Ranking minibinder variants against a GHMP kinase C-terminal domain-containing protein

The target is a GHMP kinase C-terminal domain-containing protein from Actinomycetes.

Target sequence: MPFDPEASGITLLLIDSRAPHRHATGEYAQRRASCERAAAVLQVSSLRDVDDLSALAAIGDPLDARRARHVLTENQRVLDFTAALAVSDFAEAGRLLTASHASMRDDFDITTEHLDLIADTAVRSGALGARMTGGGFGGCVIALVPDGRVGDVEQAVRRMVRDAGYEQPLVSRTHAAAGAGPG

Starting binder: DKFDRLVDVLRETFPDRRTRREFLSILLFVFGKPADSYEEFYEALDNPNPSPEQRERFIRRLFDHV

The predicted pose of the binder on its target:
């Protein structure tokens, strides 16, 4: 039986902002450089090998420490999200999505005001949680939404993006089908 | 190791192979980079003894963020 959040009364909603995708090579290079410096300070080949958040105290550059905090906590969020979904704790799965988005916004600085508006609006209008997906600096928001709130979320997002002067989104349900990818 | 921790949870929770793969697809979609196919990650998930190369590609997809 395919795993299906909709059988549990939950919809996985994809909100394509339709913002122009821009190639942010310089921004990614800066994030990579921060992570490499942090890894060197911590004497690891990659930050993915660091599990203990107390290690962050050794990183003197506050920006590098913030970027490293994102990586370390995001890696734990992948594991925590897996555990939450495994027991159908969709409230916790939603909280983790929202925490991940906040971390991308505040610690890694890879979101946009447009995507932040969409994610925040989704949560305020009924989503259990929402998060940017698709690589940053534009793209999509994924939201975990109770079936009975999907209409409210779609309507609120369309209204808020219109009022802010953004393009109307393309809103769809996502399928976790193998090989097809999102959409 | 993060690969073992994640894969152990999936195997313990979802004995059905198709369900495990679909759950992995959600993780890859949410946290991973966009991809045309997830087949290599399904193969790593299904293999009781994945190669170091399979493990590394899997780990990089979900646990590298740059």
């Amino acid at each position: 039986m395919p795993f299906d959040p909709e059988a549990s009364g939950i919809t996985l909603l994809l909100i394509d902002s339709r913002a122009p995708h821009r190639h942010a090579t310089g921004e990614y290079a800066q994030r990579r450089a921060s992570c490499e410096r942090a890894a060197a300070v911590l004497q690891v080949s990659s930050l993915r090998d660091v599990d203990d958040l107390s290690a962050l105290a050794a990183i003197g550059d506050p920006l590098d420490a913030r970027r490293a905090r994102h990586v370390l906590t995001e890696n734990q969020r992948v594991l925590d999200f897996t555990a939450a979904l495994a027991v159908s704790d969709f409230a916790e799965a939603g909280r983790l999505l929202t925490a991940s988005h906040a971390s991308m916004r505040d610690d890694f600085d890879i979101t946009t005001e447009h995507l932040d508006l969409i994610a925040d609006t989704a949560v305020r209008s009924g989503a259990l949680g929402a998060r940017m997906t698709g690589g940053g600096f534009g793209g999509c928001v994924i939201a975990l939404v109770p079936d009975g709130r999907v209409g409210d979320v779609e309507q609120a997002v369309r209204r808020m993006v219109r009022d802010a002067g953004y393009e109307q989104p393309l809103v769809s349900r996502t399928h976790a089908a193998a090989g097809a990818g999102p959409g | 190791d993060k690969f073992d921790r994640l894969v152990d949870v999936l195997r313990e929770t979802f004995p059905d192979r198709r369900t495990r793969r679909e759950f992995l697809s959600i993780l890859l979609f949410v946290f991973g980079k966009p991809a045309d196919s997830y087949e290599e990650f399904y193969e790593a998930l299904d293999n009781p003894n994945p190669s170091p190369e399979q493990r590394e590609r899997f780990i990089r997809r979900l646990f590298d963020h740059v």

All structures and binding effects here are model predictions, so experiments might show something different.

1. The first substitution is F23V, in the binder's second helix, where Phe23 rests against the target's Phe3, Thr82 and Leu85. Here's what F23V does to this binder: it raises predicted affinity. Val23 touches only Phe3, so the gain probably reflects a better fit in a space too tight for an aromatic ring. This variant becomes the current lead.

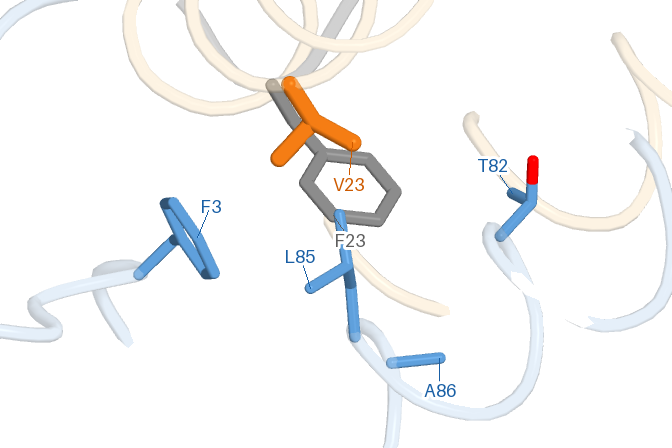
F23V beside target Phe3, Thr82, Leu85 and Ala86, with the old side chain gray, the new one orange and target residues blue. Each close-up shows one of several predicted models, with close polar atoms joined by dashes; the text follows the consensus of the predictions, so the two can differ.

2. This round pairs F14Y with L27I. The binder's loop residue Phe14 touches target Phe3 and Ala86, while Leu27 in its second helix meets target Phe81 and Thr82. Predicted affinity for the double variant goes up. Ile27 keeps the same partners, and Tyr14 stays on Phe3 while hydrogen bonding to the backbone of target Leu85. The added hydroxyl may help, but neither substitution is tested alone. Both carry forward.

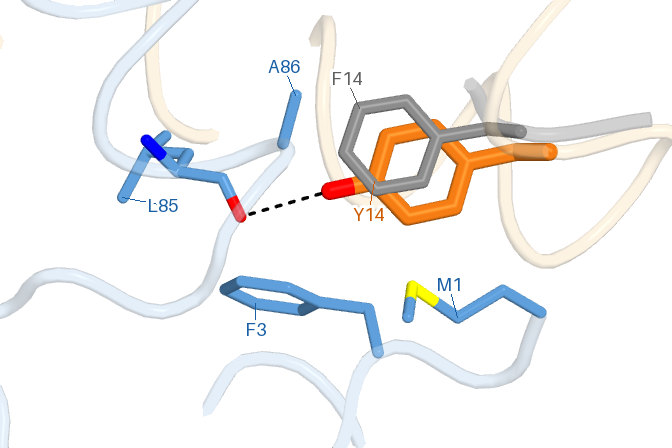
F14Y with target Met1, Phe3, Leu85 and Ala86.

3. K2L changes the binder's first helix, where Lys2 forms a salt bridge with target Asp51, hydrogen bonds to the Arg48 backbone and touches Asn75. Introduce K2L and what you get is a decline in predicted binding. Leu2 lies against target Arg48, Asn75 and Leu79, but nonpolar packing apparently cannot replace the interactions of a charged amine. Lys2 stays.

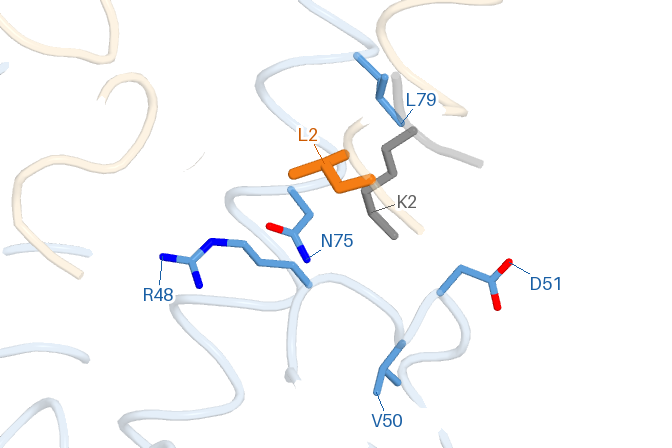
K2L with target Arg48, Val50, Asp51, Asn75 and Leu79.

4. A35T and D36T alter binder loop residues that have no lasting contact with the target. Engineered into the current lead, the pair is predicted to leave binding about the same. Neither threonine settles against the target, which probably explains the indifference. The pair is not kept.

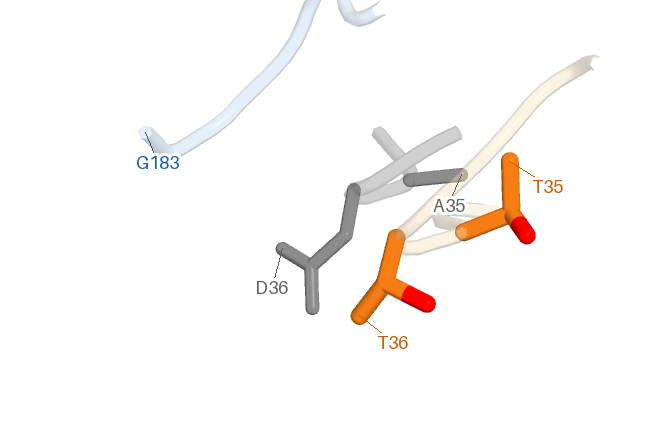
A35T and D36T with target Gly183.

5. L6M replaces a leucine in the binder's first helix that leans on target Thr82. Under L6M, the modelled interface becomes neither appreciably stronger nor weaker. Met6 keeps Thr82 and also reaches target Val78, suggesting that either hydrophobic side chain covers this patch adequately. The current lead keeps Leu6.

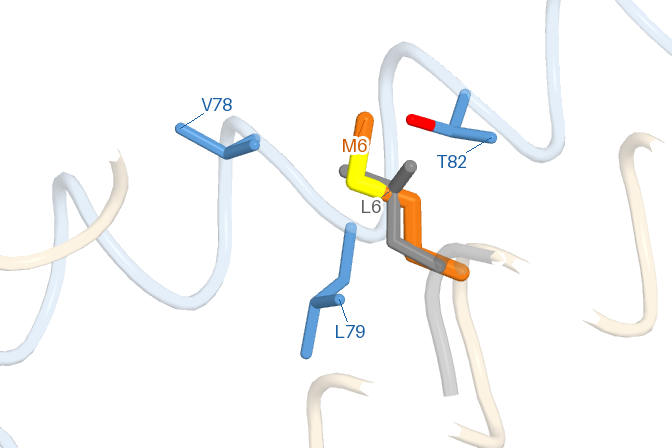
L6M with target Val78, Leu79 and Thr82.

6. T19I sits in the binder's second helix, where Thr19 touches target Pro2 and Phe3. In comparison to the current lead, the binder carrying T19I shows essentially no change in predicted affinity. Ile19 meets target Pro5 instead, which looks like an even trade along the target's N-terminal loop. Thr19 stays.

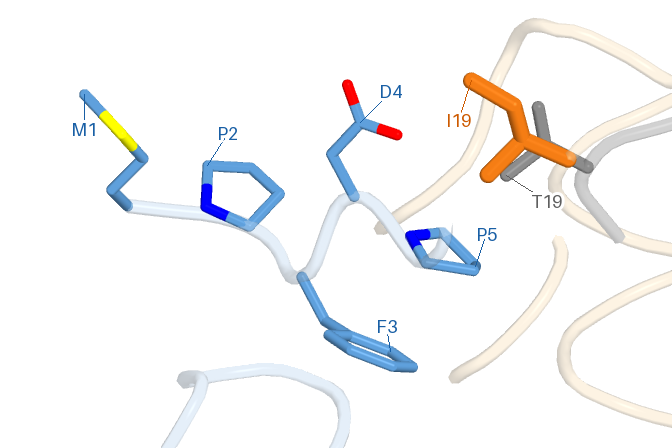
T19I with target Met1, Pro2, Phe3, Asp4 and Pro5.

7. E22K reverses a charge in the binder's second helix, where Glu22 only grazes target Ala176 and Ala177. What E22K does to this binder is keep predicted affinity roughly unchanged. Lys22 contacts target Pro5 and forms a salt bridge with Glu6. That pairing may barely repay the cost of pulling the charges away from water. It is not adopted.

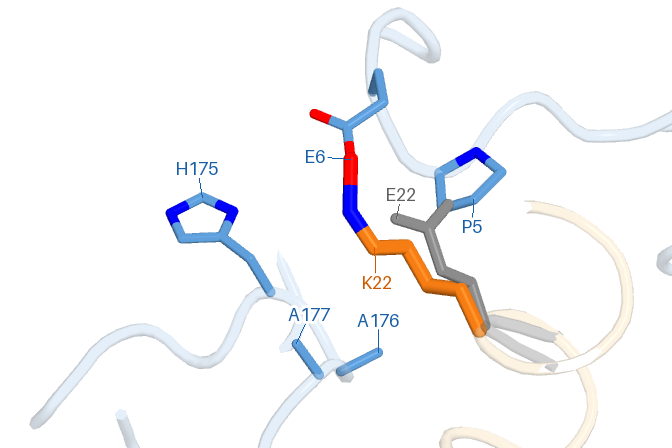
E22K with target Pro5, Glu6, His175, Ala176 and Ala177.

8. F63S and V66W come together. Phe63, in the binder's fourth helix, covers target Asn75, Val78 and Leu79, with a backbone hydrogen bond to Asn75. The binder's terminal Val66 contacts target Arg32 and Phe108. Predicted affinity for this variant goes down sharply. Ser63 touches only target Arg48, while Trp66 adds target Tyr28 and Ile110 but loses a backbone hydrogen bond to Arg32. Uncovering the hydrophobic patch is a plausible cause, though the bulky tryptophan may contribute. Neither is kept.

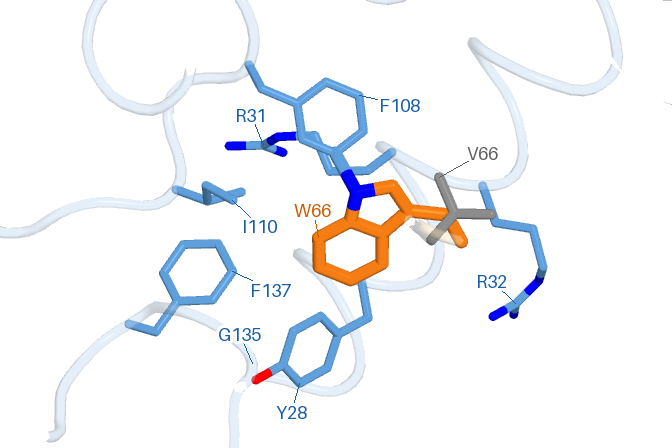
V66W with target Tyr28, Arg31, Arg32, Phe108 and Ile110.

9. This round combines R5E and H65Q. Arg5 in the binder's first helix touches target Leu79, and His65 in its tail meets target Val71 and Glu74 while hydrogen bonding to Asn75. Introduce both and you get no real shift in predicted binding. Glu5 and Gln65 retain those contacts, probably because glutamate also has a carbon stem for packing and glutamine can mimic histidine's hydrogen bonding. The current lead stands.

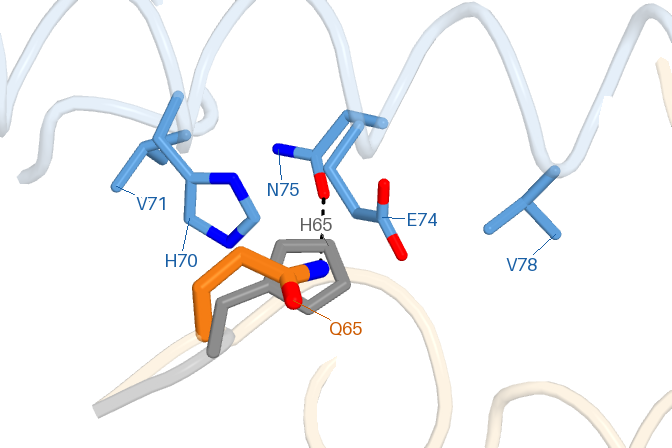
H65Q with target His70, Val71, Glu74, Asn75 and Val78.

10. V23L lengthens the binder's Val23, which in the current lead nestles against target Phe3 and Leu85. Built into that design, V23L loosens predicted binding. Leu23 keeps Phe3 but loses Leu85. With phenylalanine and leucine both ranking below valine, this site seems to prefer a compact side chain. Val23 stays.

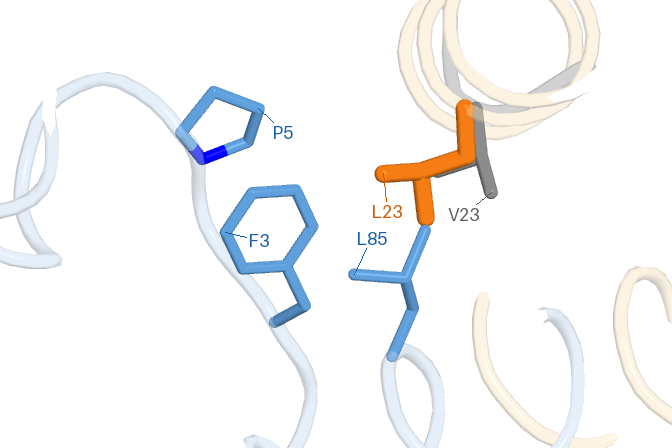
V23L with target Phe3, Pro5 and Leu85.

11. T13I and T19M change the binder's first and second helices. Thr13 touches target Ala86 and shares a backbone hydrogen bond with target Met1, while Thr19 meets target Pro2 and Phe3. Under this pair, the interface is expected to become weaker. Ile13 keeps Ala86 and adds Pro2 but loses the Met1 bond, and Met19 moves to target Pro5. That bond also disappears in neutral variants, so the contacts offer no clear explanation. Both threonines stay.

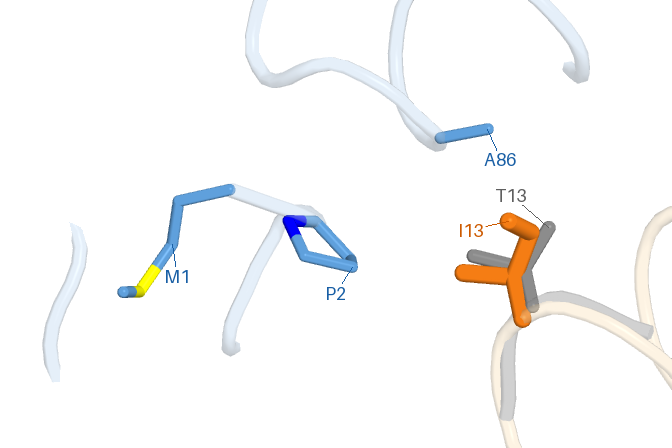
T13I with target Met1, Pro2 and Ala86.

12. F63V changes only the binder's Phe63, the ring lying across target Asn75, Val78 and Leu79. Compared with the current lead, the binder carrying F63V shows a loss of predicted affinity. Val63 touches target Arg48 and Asn75 but misses Val78 and Leu79, and the backbone hydrogen bond is gone. As with serine in round 8, a short side chain seems unable to span this patch. Phe63 stays.

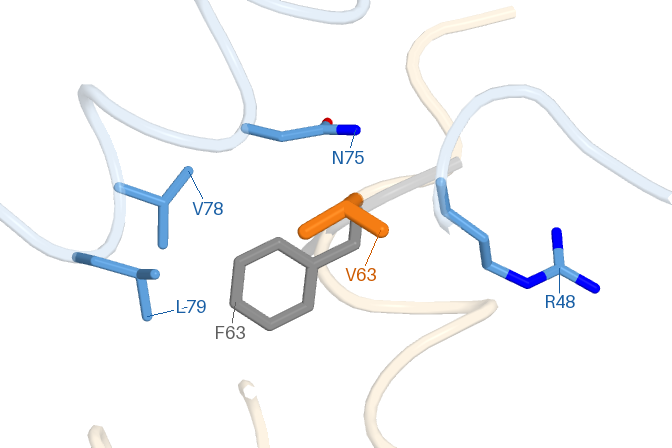
F63V with target Arg48, Asn75, Val78 and Leu79.

13. R5I removes the charge from the binder's Arg5, which rests on target Leu79. Here's what R5I does: it leaves predicted affinity about where it was. Ile5 also touches Leu79. Positive, negative and nonpolar residues all make this contact, so charge probably matters little here. Arg5 is retained.

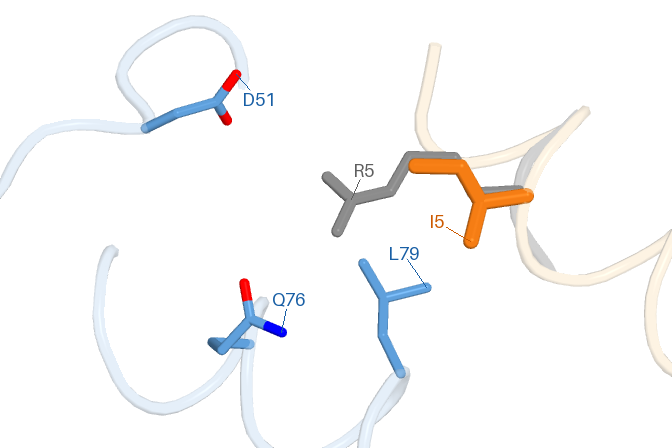
R5I with target Asp51, Gln76 and Leu79.

14. I59S puts a small polar residue in the binder's fourth helix, where Ile59 lies against target Arg48. Predicted affinity for the I59S variant goes up. Ser59 still touches Arg48, and the binder's Asp64 now packs against that arginine and hydrogen bonds to target Ser46. Removing hydrophobic bulk may let these polar groups settle together. I59S joins the current lead.

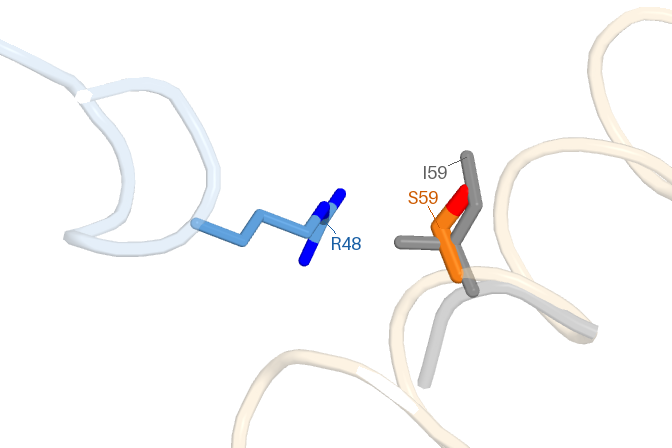
I59S with target Arg48.

15. E22Y and F29D both fall in the binder's second helix. Glu22 touches target Ala176, while Phe29 sits on target Leu14 and Ile142, its backbone hydrogen bonding to Thr133. Introduce the pair and you get little shift in predicted binding. Tyr22 meets target Phe3 and Pro5, and Asp29 keeps only the backbone bond. New packing might offset the loss, or the Phe29 ring may contribute little. Neither substitution carries forward.

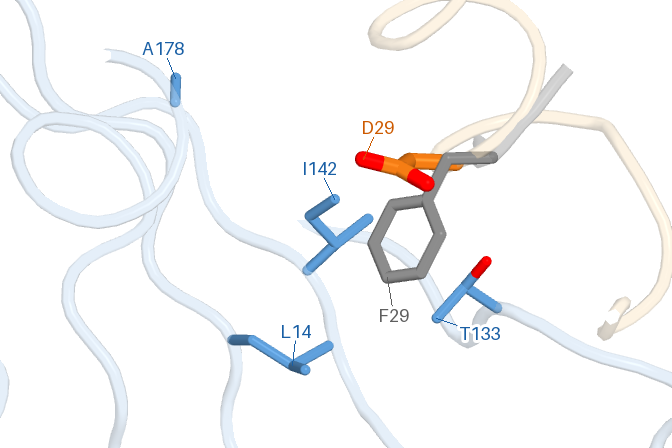
F29D with target Leu14, Thr133, Ile142 and Ala178.

16. Here E22Y is paired with H65Q. The binder's Glu22 touches target Ala176, and its His65 contacts target Val71, Glu74 and Asn75. Engineered into the current lead, the pair roughly preserves predicted binding. Gln65 keeps the histidine's contacts, while Tyr22 lies against target Phe3, His175 and Ala176 and hydrogen bonds to the His175 and Ala176 backbones. The contacts don't explain why this brings no gain. Neither is adopted.

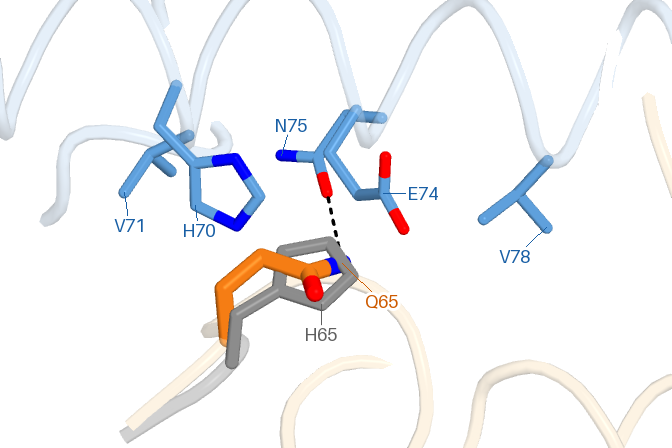
H65Q with target His70, Val71, Glu74, Asn75 and Val78.

The best design overall is the round 14 variant, carrying F14Y, F23V, L27I and I59S. Its predicted binding is far better than that of the starting binder, and its interface is modelled with confidence.

Final binder: DKFDRLVDVLRETYPDRRTRREVLSIILFVFGKPADSYEEFYEALDNPNPSPEQRERFSRRLFDHV

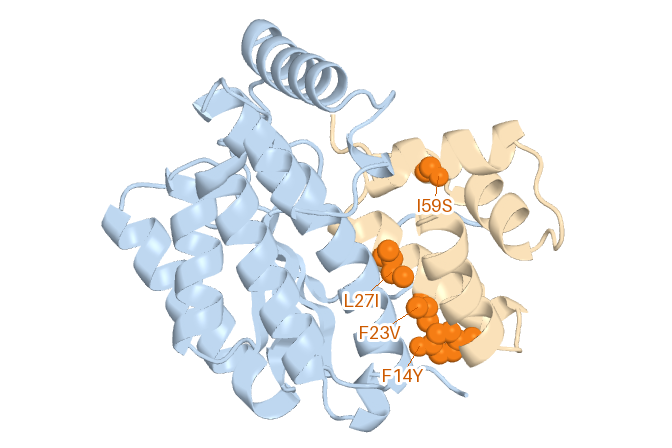
The final complex, with the target pale blue, the binder pale orange and side chains that differ from the start as orange spheres.

So what does this target want? The predictions favor hydrophobic side chains sized to fit along the target helix from Val78 to Leu85 and against nearby Phe3. On the binder, that means a large ring at position 63 but a compact valine at 23. Tyr14 and Ile27 are favored as a pair, combining packing with a hydrogen bond to the target backbone. Binder Val9, Leu10, Ile26, Val30 and Phe31 add further packing, though none is varied here.

Around target Ser46, Arg48 and Asp51, the predictions favor polar partners: lysine at binder position 2 and a small serine at 59, alongside the salt bridges from binder Glu56 and Asp64. Binder positions 5, 6, 22, 35, 36 and 65 tolerate the replacements tried, and extra contacts at 6 or 22 bring no predicted gain.

The changes to avoid, on these predictions, are trading the binder's Lys2 for a nonpolar residue, enlarging Val23, shrinking Phe63, and replacing Thr13 and Thr19 together with larger hydrophobic residues.